User: What surface does this nanobody cover on its target, a bacterial YdhG-like domain-containing protein?

Target: MADAKTKPTAASVDEYLASRATAQQLVDCHAIMAICARVTGHPPVMWGPSIVGFGSYSYRYDSGHSGTSCLTGLAVRGKELVVYLMVEDPAQMELLTRLGKHRRTAACLYLKRLADVDTAVLEQLIAASVADLQRRYPGATPA

Starting nanobody: DVQLVESGGGLVQPGGSLRLSCAASESLSGIPLMAWYRQGPGEQRELVAVILSSGATNYADSVKGRFTISRDNAKNMVYLLMSNLRPEDTAVYYCNRNPNAPWGQGTQVTVSS

Predicted starting complex, target first:
């Protein structure tokens, strides 16, 4: 199966969320989306079939591989919510210790419920990730 | 913040119906999600129903098929139509856009057993 780059689409965010999210996940998603919109200055846009993304940036590697990605975003994945953000420096790692119940990879934060985390800390993590991407990619989509 | 005033509660027999109203002090057109919550005696507040600005709705399992949430953006109103009420539905009902926003006084619904 050939790989495909995730790209923005015209698909409805509301339809995606209604099809995937429980009532509680809808409340949680909209709270996270408000944070993402405030931090990036952009409205939500579907990226591929399953990512609600905010803002964008372009990259190009020495290999010639290039693409675009959203600055931040979220997805509903079964019983978990995914928040797309990068954690790289010690200050961000310190914030994670105060976040609350979560699981993570290099580019994803997984939450079962927004009530399990400190939303102020989550906003700081999202903001730090977005600021880092904007610094690395000065052409990232402004508000 | 948006101020919210709940009304329409009261005493009702099991199997009865009530329509709750939530009046907002500012336009709802910029608010993508509104919800009803309830808190029974000695219980934690729980989510009951959700409505998006698109009109899409979702419900807690305990009220599916009995409760209907709606919104009228022109009147800045959110409603909860409750049918086939049970004693377990006895609670103070609140509307809000998210649990971290300020809460109103709520409206008491009592279903006599």
């Amino acid at each position: 199966m050939a790989d495909a780059k995730t790209k923005p689409t015209a698909a409805s965010v509301d339809e995606y969320l209604a099809s995937r999210a429980t009532a509680q996940q809808l409340v949680d998603c909209h709270a996270i989306m408000a944070i993402c919109a405030r931090v990036t200055g952009h409205p939500p846009v579907m990226w591929g079939p399953s990512i609600v993304g905010f803002g964008s940036y372009s990259y190009r590697y020495d290999s010639g591989h290039s693409g675009t990605s959203c600055l931040t975003g979220l997805a509903v994945r079964g019983k978990e919510l995914v928040v797309y953000l990068m954690v790289e420096d010690p200050a961000q790692m310190e914030l994670l210790t105060r976040l609350g119940k979560h699981r993570r990879t290099a580019a994803c934060l997984y939450l079962k419920r927004l009530a399990d985390v400190d939303t102020a800390v989550l906003e700081q993590l999202i903001a730090a990730s977005v600021a880092d991407l904007q610094r690395r990619y000065p052409g990232a989509t402004p508000a | 913040d948006v101020q919210l005033v709940e009304s329409g509660g009261g005493l009702v027999q099991p199997g009865g119906s009530l329509r709750l109203s939530c009046a907002a002090s500012e336009s709802l057109s910029g608010i993508p999600l509104m919800a009803w919550y309830r808190q029974g005696p000695g219980e934690q507040r729980e989510l009951v129903a959700v409505i998006l600005s698109s009109g899409a709705t979702n419900y807690a399992d305990s009220v599916k098929g009995r409760f209907t949430i709606s919104r009228d953006n022109a009147k800045n109103m959110v409603y909860l139509l409750m049918s086939n009420l049970r004693p377990e539905d006895t609670a103070v009902y609140y509307c809000n856009r998210n649990p971290n926003a300020p809460w109103g006084q709520g409206t008491q619904v009592t279903v006599s057993s």

Advisor: A mostly helical patch. Numbering each chain sequentially, target Ala23, Leu26 and Val27 form a hydrophobic centre under binder Leu33, Leu47 and Val50, bordered by target Asp14, Gln24 and His30. All structures and effects on binding here are a prediction model's presumably reasonable guesses, not measurements.

User: What happens with arginine in place of the binder's Ser53, leucine in place of Ala56 and glycine in place of Ala101?

Advisor: This design scores above the start and becomes the current lead. In CDR2, Ala56 only grazes target Ala18, whereas leucine rests against Asp14, Glu15 and Ala18. Position 53 still just brushes Asp14, and 101 makes no lasting contact. The leucine's added packing is the likeliest explanation, though it isn't tested alone.

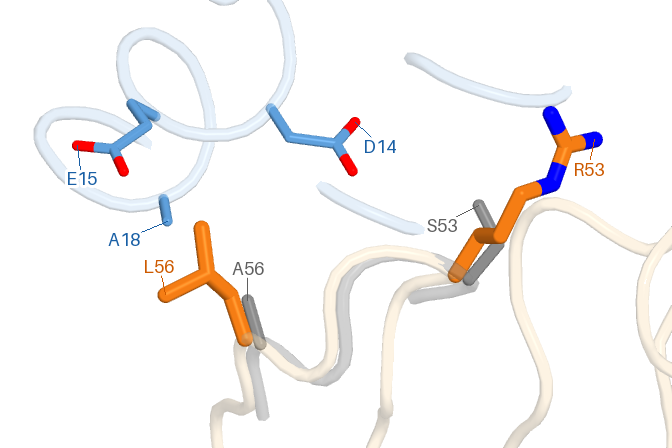
Leucine at 56 and arginine at 53 near target Asp14, Glu15 and Ala18, with old side chains gray, new ones orange and target residues blue. The close-ups each come from a single predicted structure, whose polar contacts are dashed; the text counts only contacts that most of the models share.

User: And tryptophan in place of Leu33, glutamate in place of Leu52 and asparagine in place of Ser54?

Advisor: That scores far below the current lead, with no reliable placement on the target. Leu33, in CDR1, normally covers target Leu26, Val27 and His30, while CDR2's Leu52 and Ser54 meet Asp14. Crowding by tryptophan or repulsion between glutamate and Asp14 could be responsible.

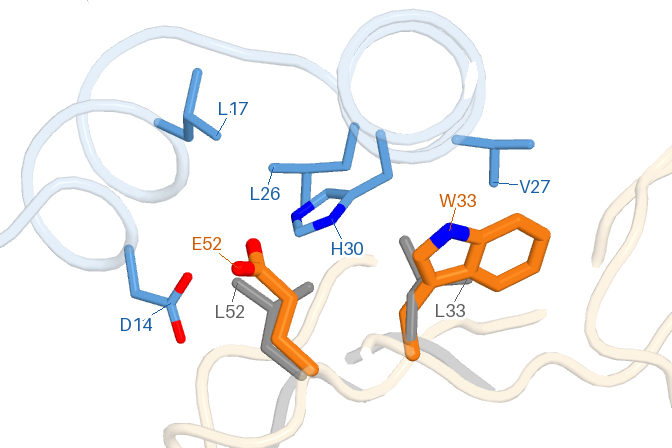
Tryptophan at 33 and glutamate at 52, overlaid on the earlier pose near target Asp14, Leu26, Val27 and His30.

User: What about glutamate in place of Pro99?

Advisor: It scores above the current lead and is carried forward. Proline, in CDR3, touches target Val27. Glutamate keeps that contact and adds a hydrogen bond to Gln24 and a salt bridge to Arg113, which apparently outweigh the nearby negative charge of target Asp28.

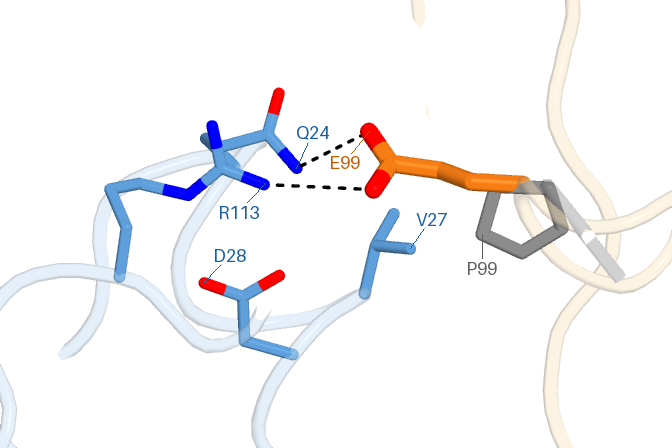
Glutamate at 99 with target Gln24, Val27, Asp28 and Arg113.

User: Serine in place of Leu33, with glutamine in place of Glu99?

Advisor: The pair falls far below the current lead, and its binding position is uncertain. Serine is probably too small and polar to cover the hydrophobic centre, and neutral glutamine cannot form the salt bridge. Either loss could matter.

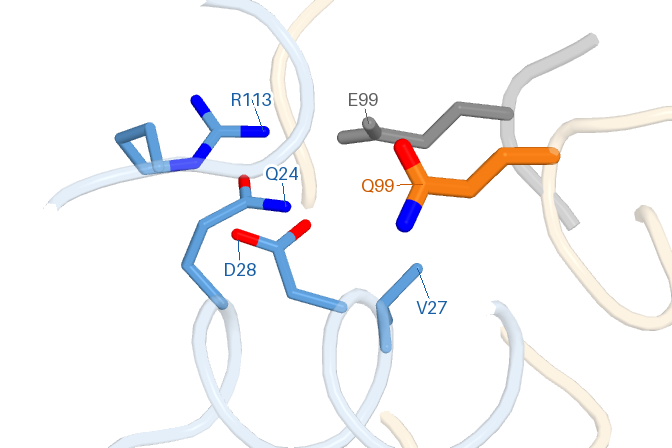
Glutamine at 99, overlaid on the earlier pose near target Gln24 and Arg113.

User: How does lysine in place of Asn100 fare?

Advisor: About level with the current lead, so it isn't kept. This CDR3 asparagine has no stable target contact, and lysine only skims target Thr119.

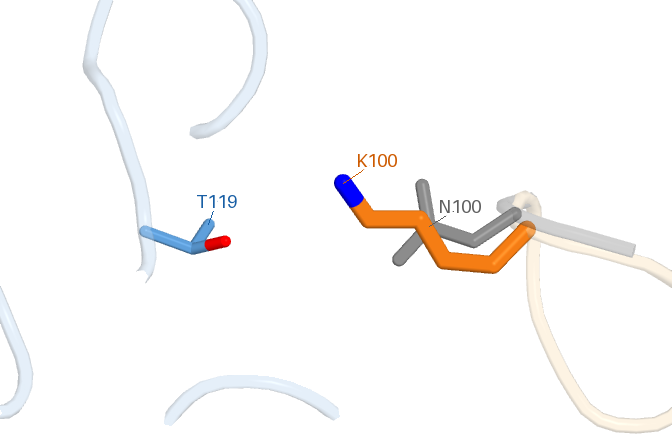
Lysine at 100 beside target Thr119.

User: What of isoleucine in place of both Leu33 and Ser54, plus histidine in place of Asn58?

Advisor: This design scores far below the current lead. Ile33 keeps leucine's partners, but position 54 loses its hydrogen bonds to target Asp14, and 58, in CDR2, loses its bond to the Ala21 backbone. Binder Leu56 and Glu99 also shed some packing. Histidine's added contact with target Leu26 seems poor compensation.

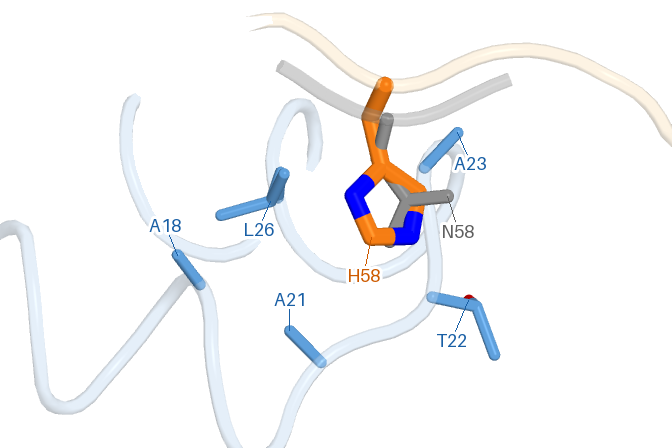
Histidine at 58 near target Ala21, Ala23 and Leu26.

User: Tryptophan in place of Leu56?

Advisor: It comes in below the current lead. The ring meets the same target residues as leucine, but binder Pro32 loses contact with target His30, and Ser54 loses its backbone hydrogen bond to Asp14. The extra bulk may shift the binder.

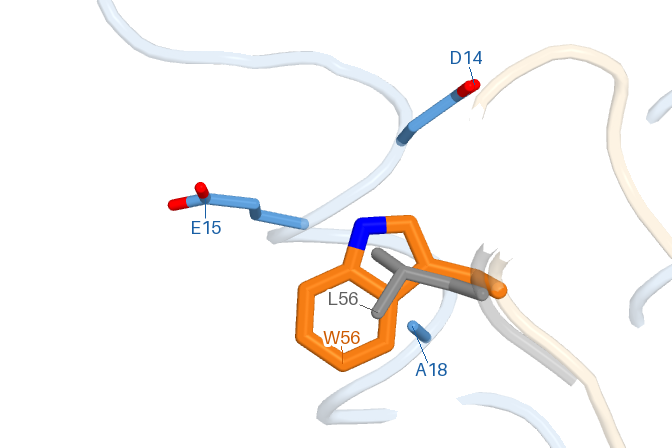
Tryptophan at 56 with target Asp14, Glu15 and Ala18.

User: Suppose there is isoleucine in place of Leu52, glycine in place of Ser54 and aspartate in place of Glu99?

Advisor: The result is far below the current lead. Ile52 adds contact with target His30, but glycine gives up the hydrogen bonds to Asp14. The shorter aspartate retains the salt bridge to target Arg113 without reaching Gln24 or Val27, suggesting that reach matters alongside charge.

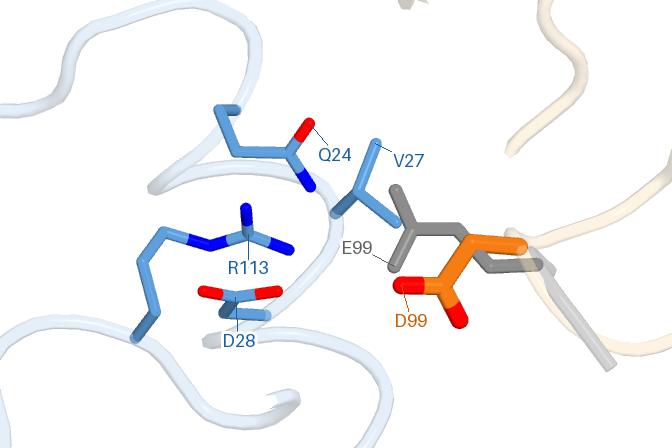
Aspartate at 99 with target Gln24, Val27, Asp28 and Arg113.

User: And tyrosine in place of Leu33, with isoleucine in place of Asn58?

Advisor: Together they score far below the current lead. Tyrosine loses target Leu26, although binder Leu52 and Ile58 now touch it. Isoleucine's side chain cannot hydrogen-bond to target Ala21, and Glu99's salt bridge disappears too. The new packing apparently cannot offset these losses.

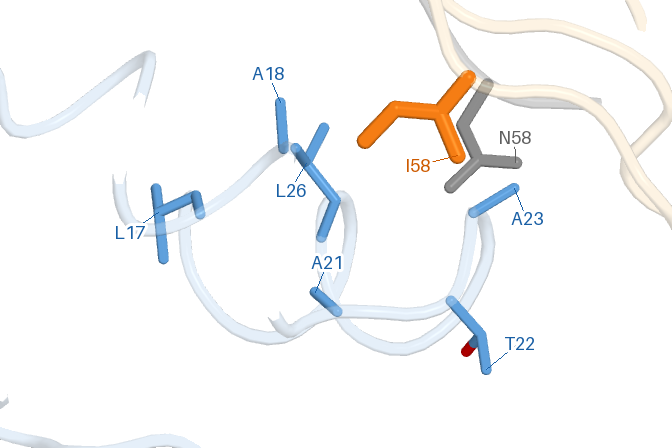
Isoleucine at 58 near target Ala18, Ala21, Ala23 and Leu26.

User: Alanine in place of Val50 and tyrosine in place of Leu52?

Advisor: Far below the current lead, with no dependable docking. Val50, in CDR2, lies against target Ala23 and Leu26, so alanine may leave a gap, while tyrosine may crowd leucine's spot beside Asp14.

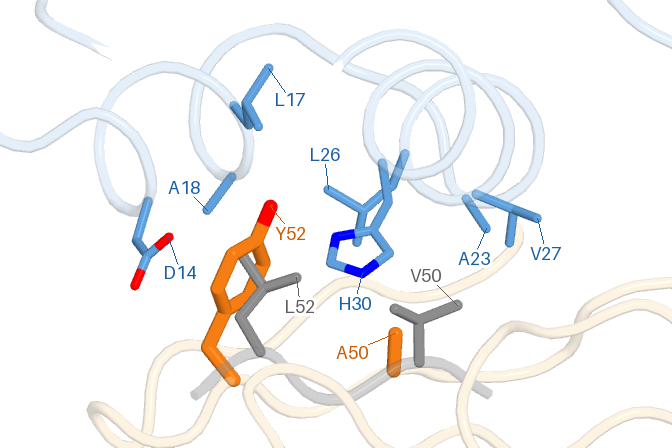
Alanine at 50 and tyrosine at 52 with target Asp14, Ala23 and Leu26.

User: How about phenylalanine in place of Pro32 and aspartate in place of Ser54?

Advisor: This design lands far below the current lead and cannot be placed with confidence. Aspartate would put a negative charge where serine hydrogen-bonds to target Asp14. Replacing the proline that leans on target His30 might also reshape CDR1.

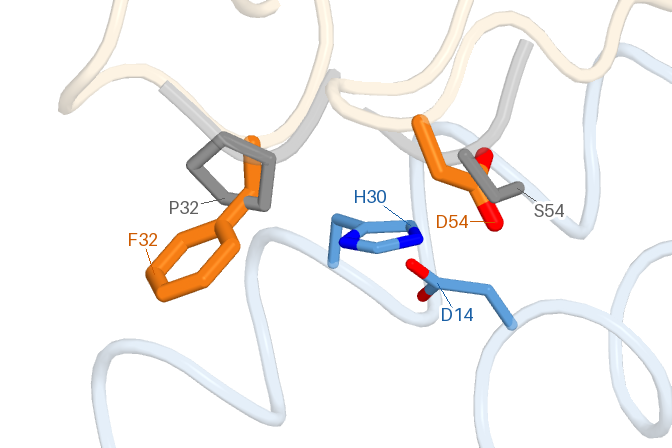
Phenylalanine at 32 and aspartate at 54 with target Asp14 and His30.

User: Threonine in place of Leu52, with valine in place of Asn58?

Advisor: These score far below the current lead. Threonine gains a hydrogen bond to target Asp14, but binder Ser54 loses its packing and backbone bond there, and Pro32 leaves target His30. Valine touches target Thr22, Ala23 and Leu26 but forfeits the Ala21 bond. One new bond seems not to repay the disruption.

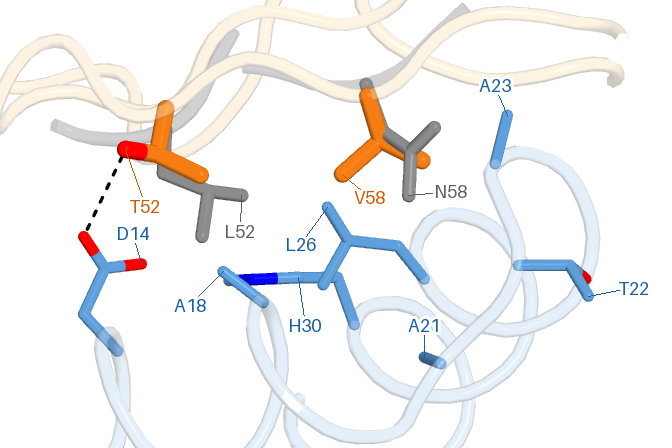
Threonine at 52 and valine at 58 near target Asp14, Ala21, Ala23 and Leu26.

User: What does lysine in place of Leu52 do?

Advisor: It drops the design far below the current lead, leaving no trustworthy pose. Leucine sits against target Asp14, so a positive charge might look attractive, but this site probably depends on leucine's nonpolar shape.

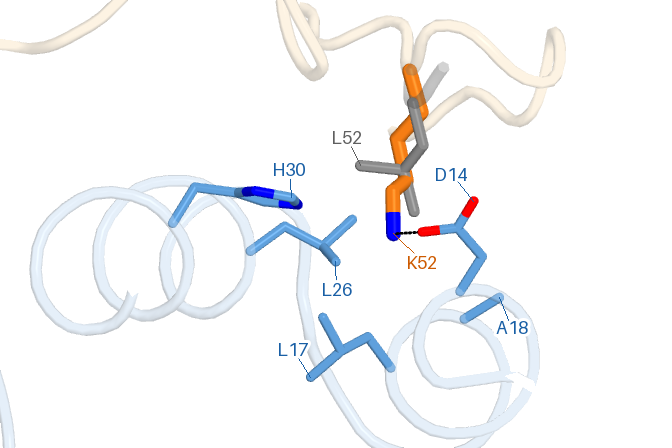
Lysine at 52 near target Asp14, Leu26 and His30.

User: Isoleucine in place of Leu28 and serine in place of Thr57?

Advisor: This design scores above the current lead, and both replacements are kept. Neither position, in CDR1 and CDR2 respectively, holds a steady target contact before or after, so the contacts don't explain the gain.

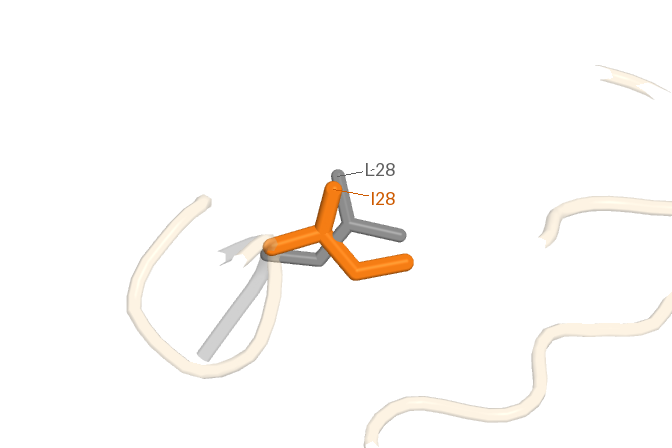
Isoleucine at 28, with no target residue close enough to draw.

User: Tyrosine in place of Ser54?

Advisor: That scores below the current lead. Serine hydrogen-bonds to target Asp14, whereas tyrosine hardly reaches it. Binder Leu52 gains contact with target His30, but the lost bonds presumably count for more.

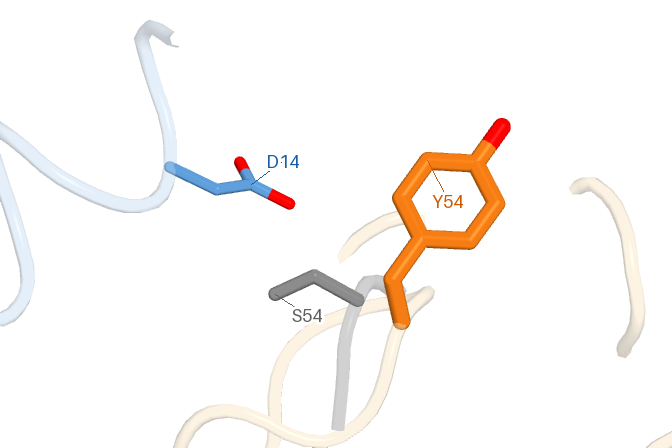
Tyrosine at 54 beside target Asp14.

User: And methionine in place of Leu56, with phenylalanine in place of Glu99?

Advisor: The pair ranks below the current lead. Methionine keeps leucine's partners. Phenylalanine lies against target Val27, His30 and Ala31 but sacrifices the links to Gln24 and Arg113, a plausible cause that this design doesn't isolate.

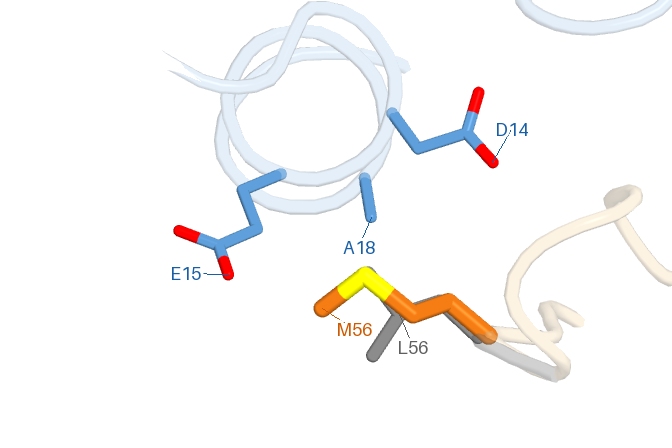
Methionine at 56 with target Asp14, Glu15 and Ala18.

User: Which design is best overall?

Advisor: The one carrying Ile28, Arg53, Leu56, Ser57, Glu99 and Gly101. It scores far above the start, and its interface is confidently predicted.

Its sequence: DVQLVESGGGLVQPGGSLRLSCAASESISGIPLMAWYRQGPGEQRELVAVILRSGLSNYADSVKGRFTISRDNAKNMVYLLMSNLRPEDTAVYYCNRNENGPWGQGTQVTVSS

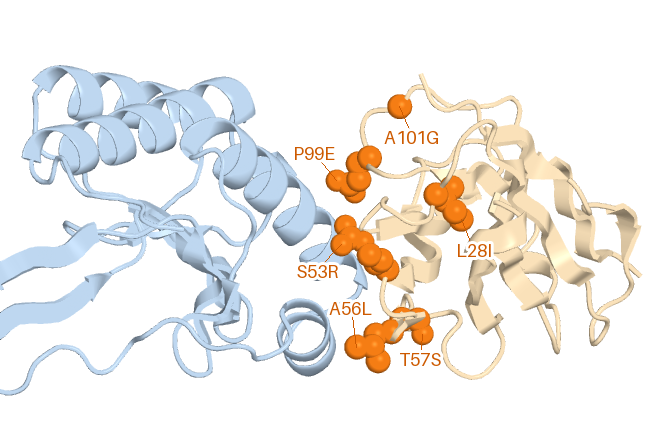
The whole final complex, with the target pale blue, the binder pale orange and side chains that differ from the start as orange spheres.

User: So what does this target want from a binder?

Advisor: The predictions favor medium-sized aliphatic side chains over the hydrophobic centre, from binder Leu33, Val50 and framework Leu47, with Pro32 against target His30. Around target Asp14, they favor leucines at 52 and 56 flanking a small hydrogen-bond donor, Ser54. Binder Asn58 bonds to the backbone of target Ala21, and Glu99 has the length and charge to engage both Gln24 and Arg113.

Single replacements argue against lysine at 52 and large aromatics at 54 or 56. Changing 32, 33, 50 or 58, or giving up Glu99, also looks unfavorable, though that evidence comes only from combined replacements. In general, the predictions discourage trading this patch's hydrogen bonds for extra hydrophobic contact.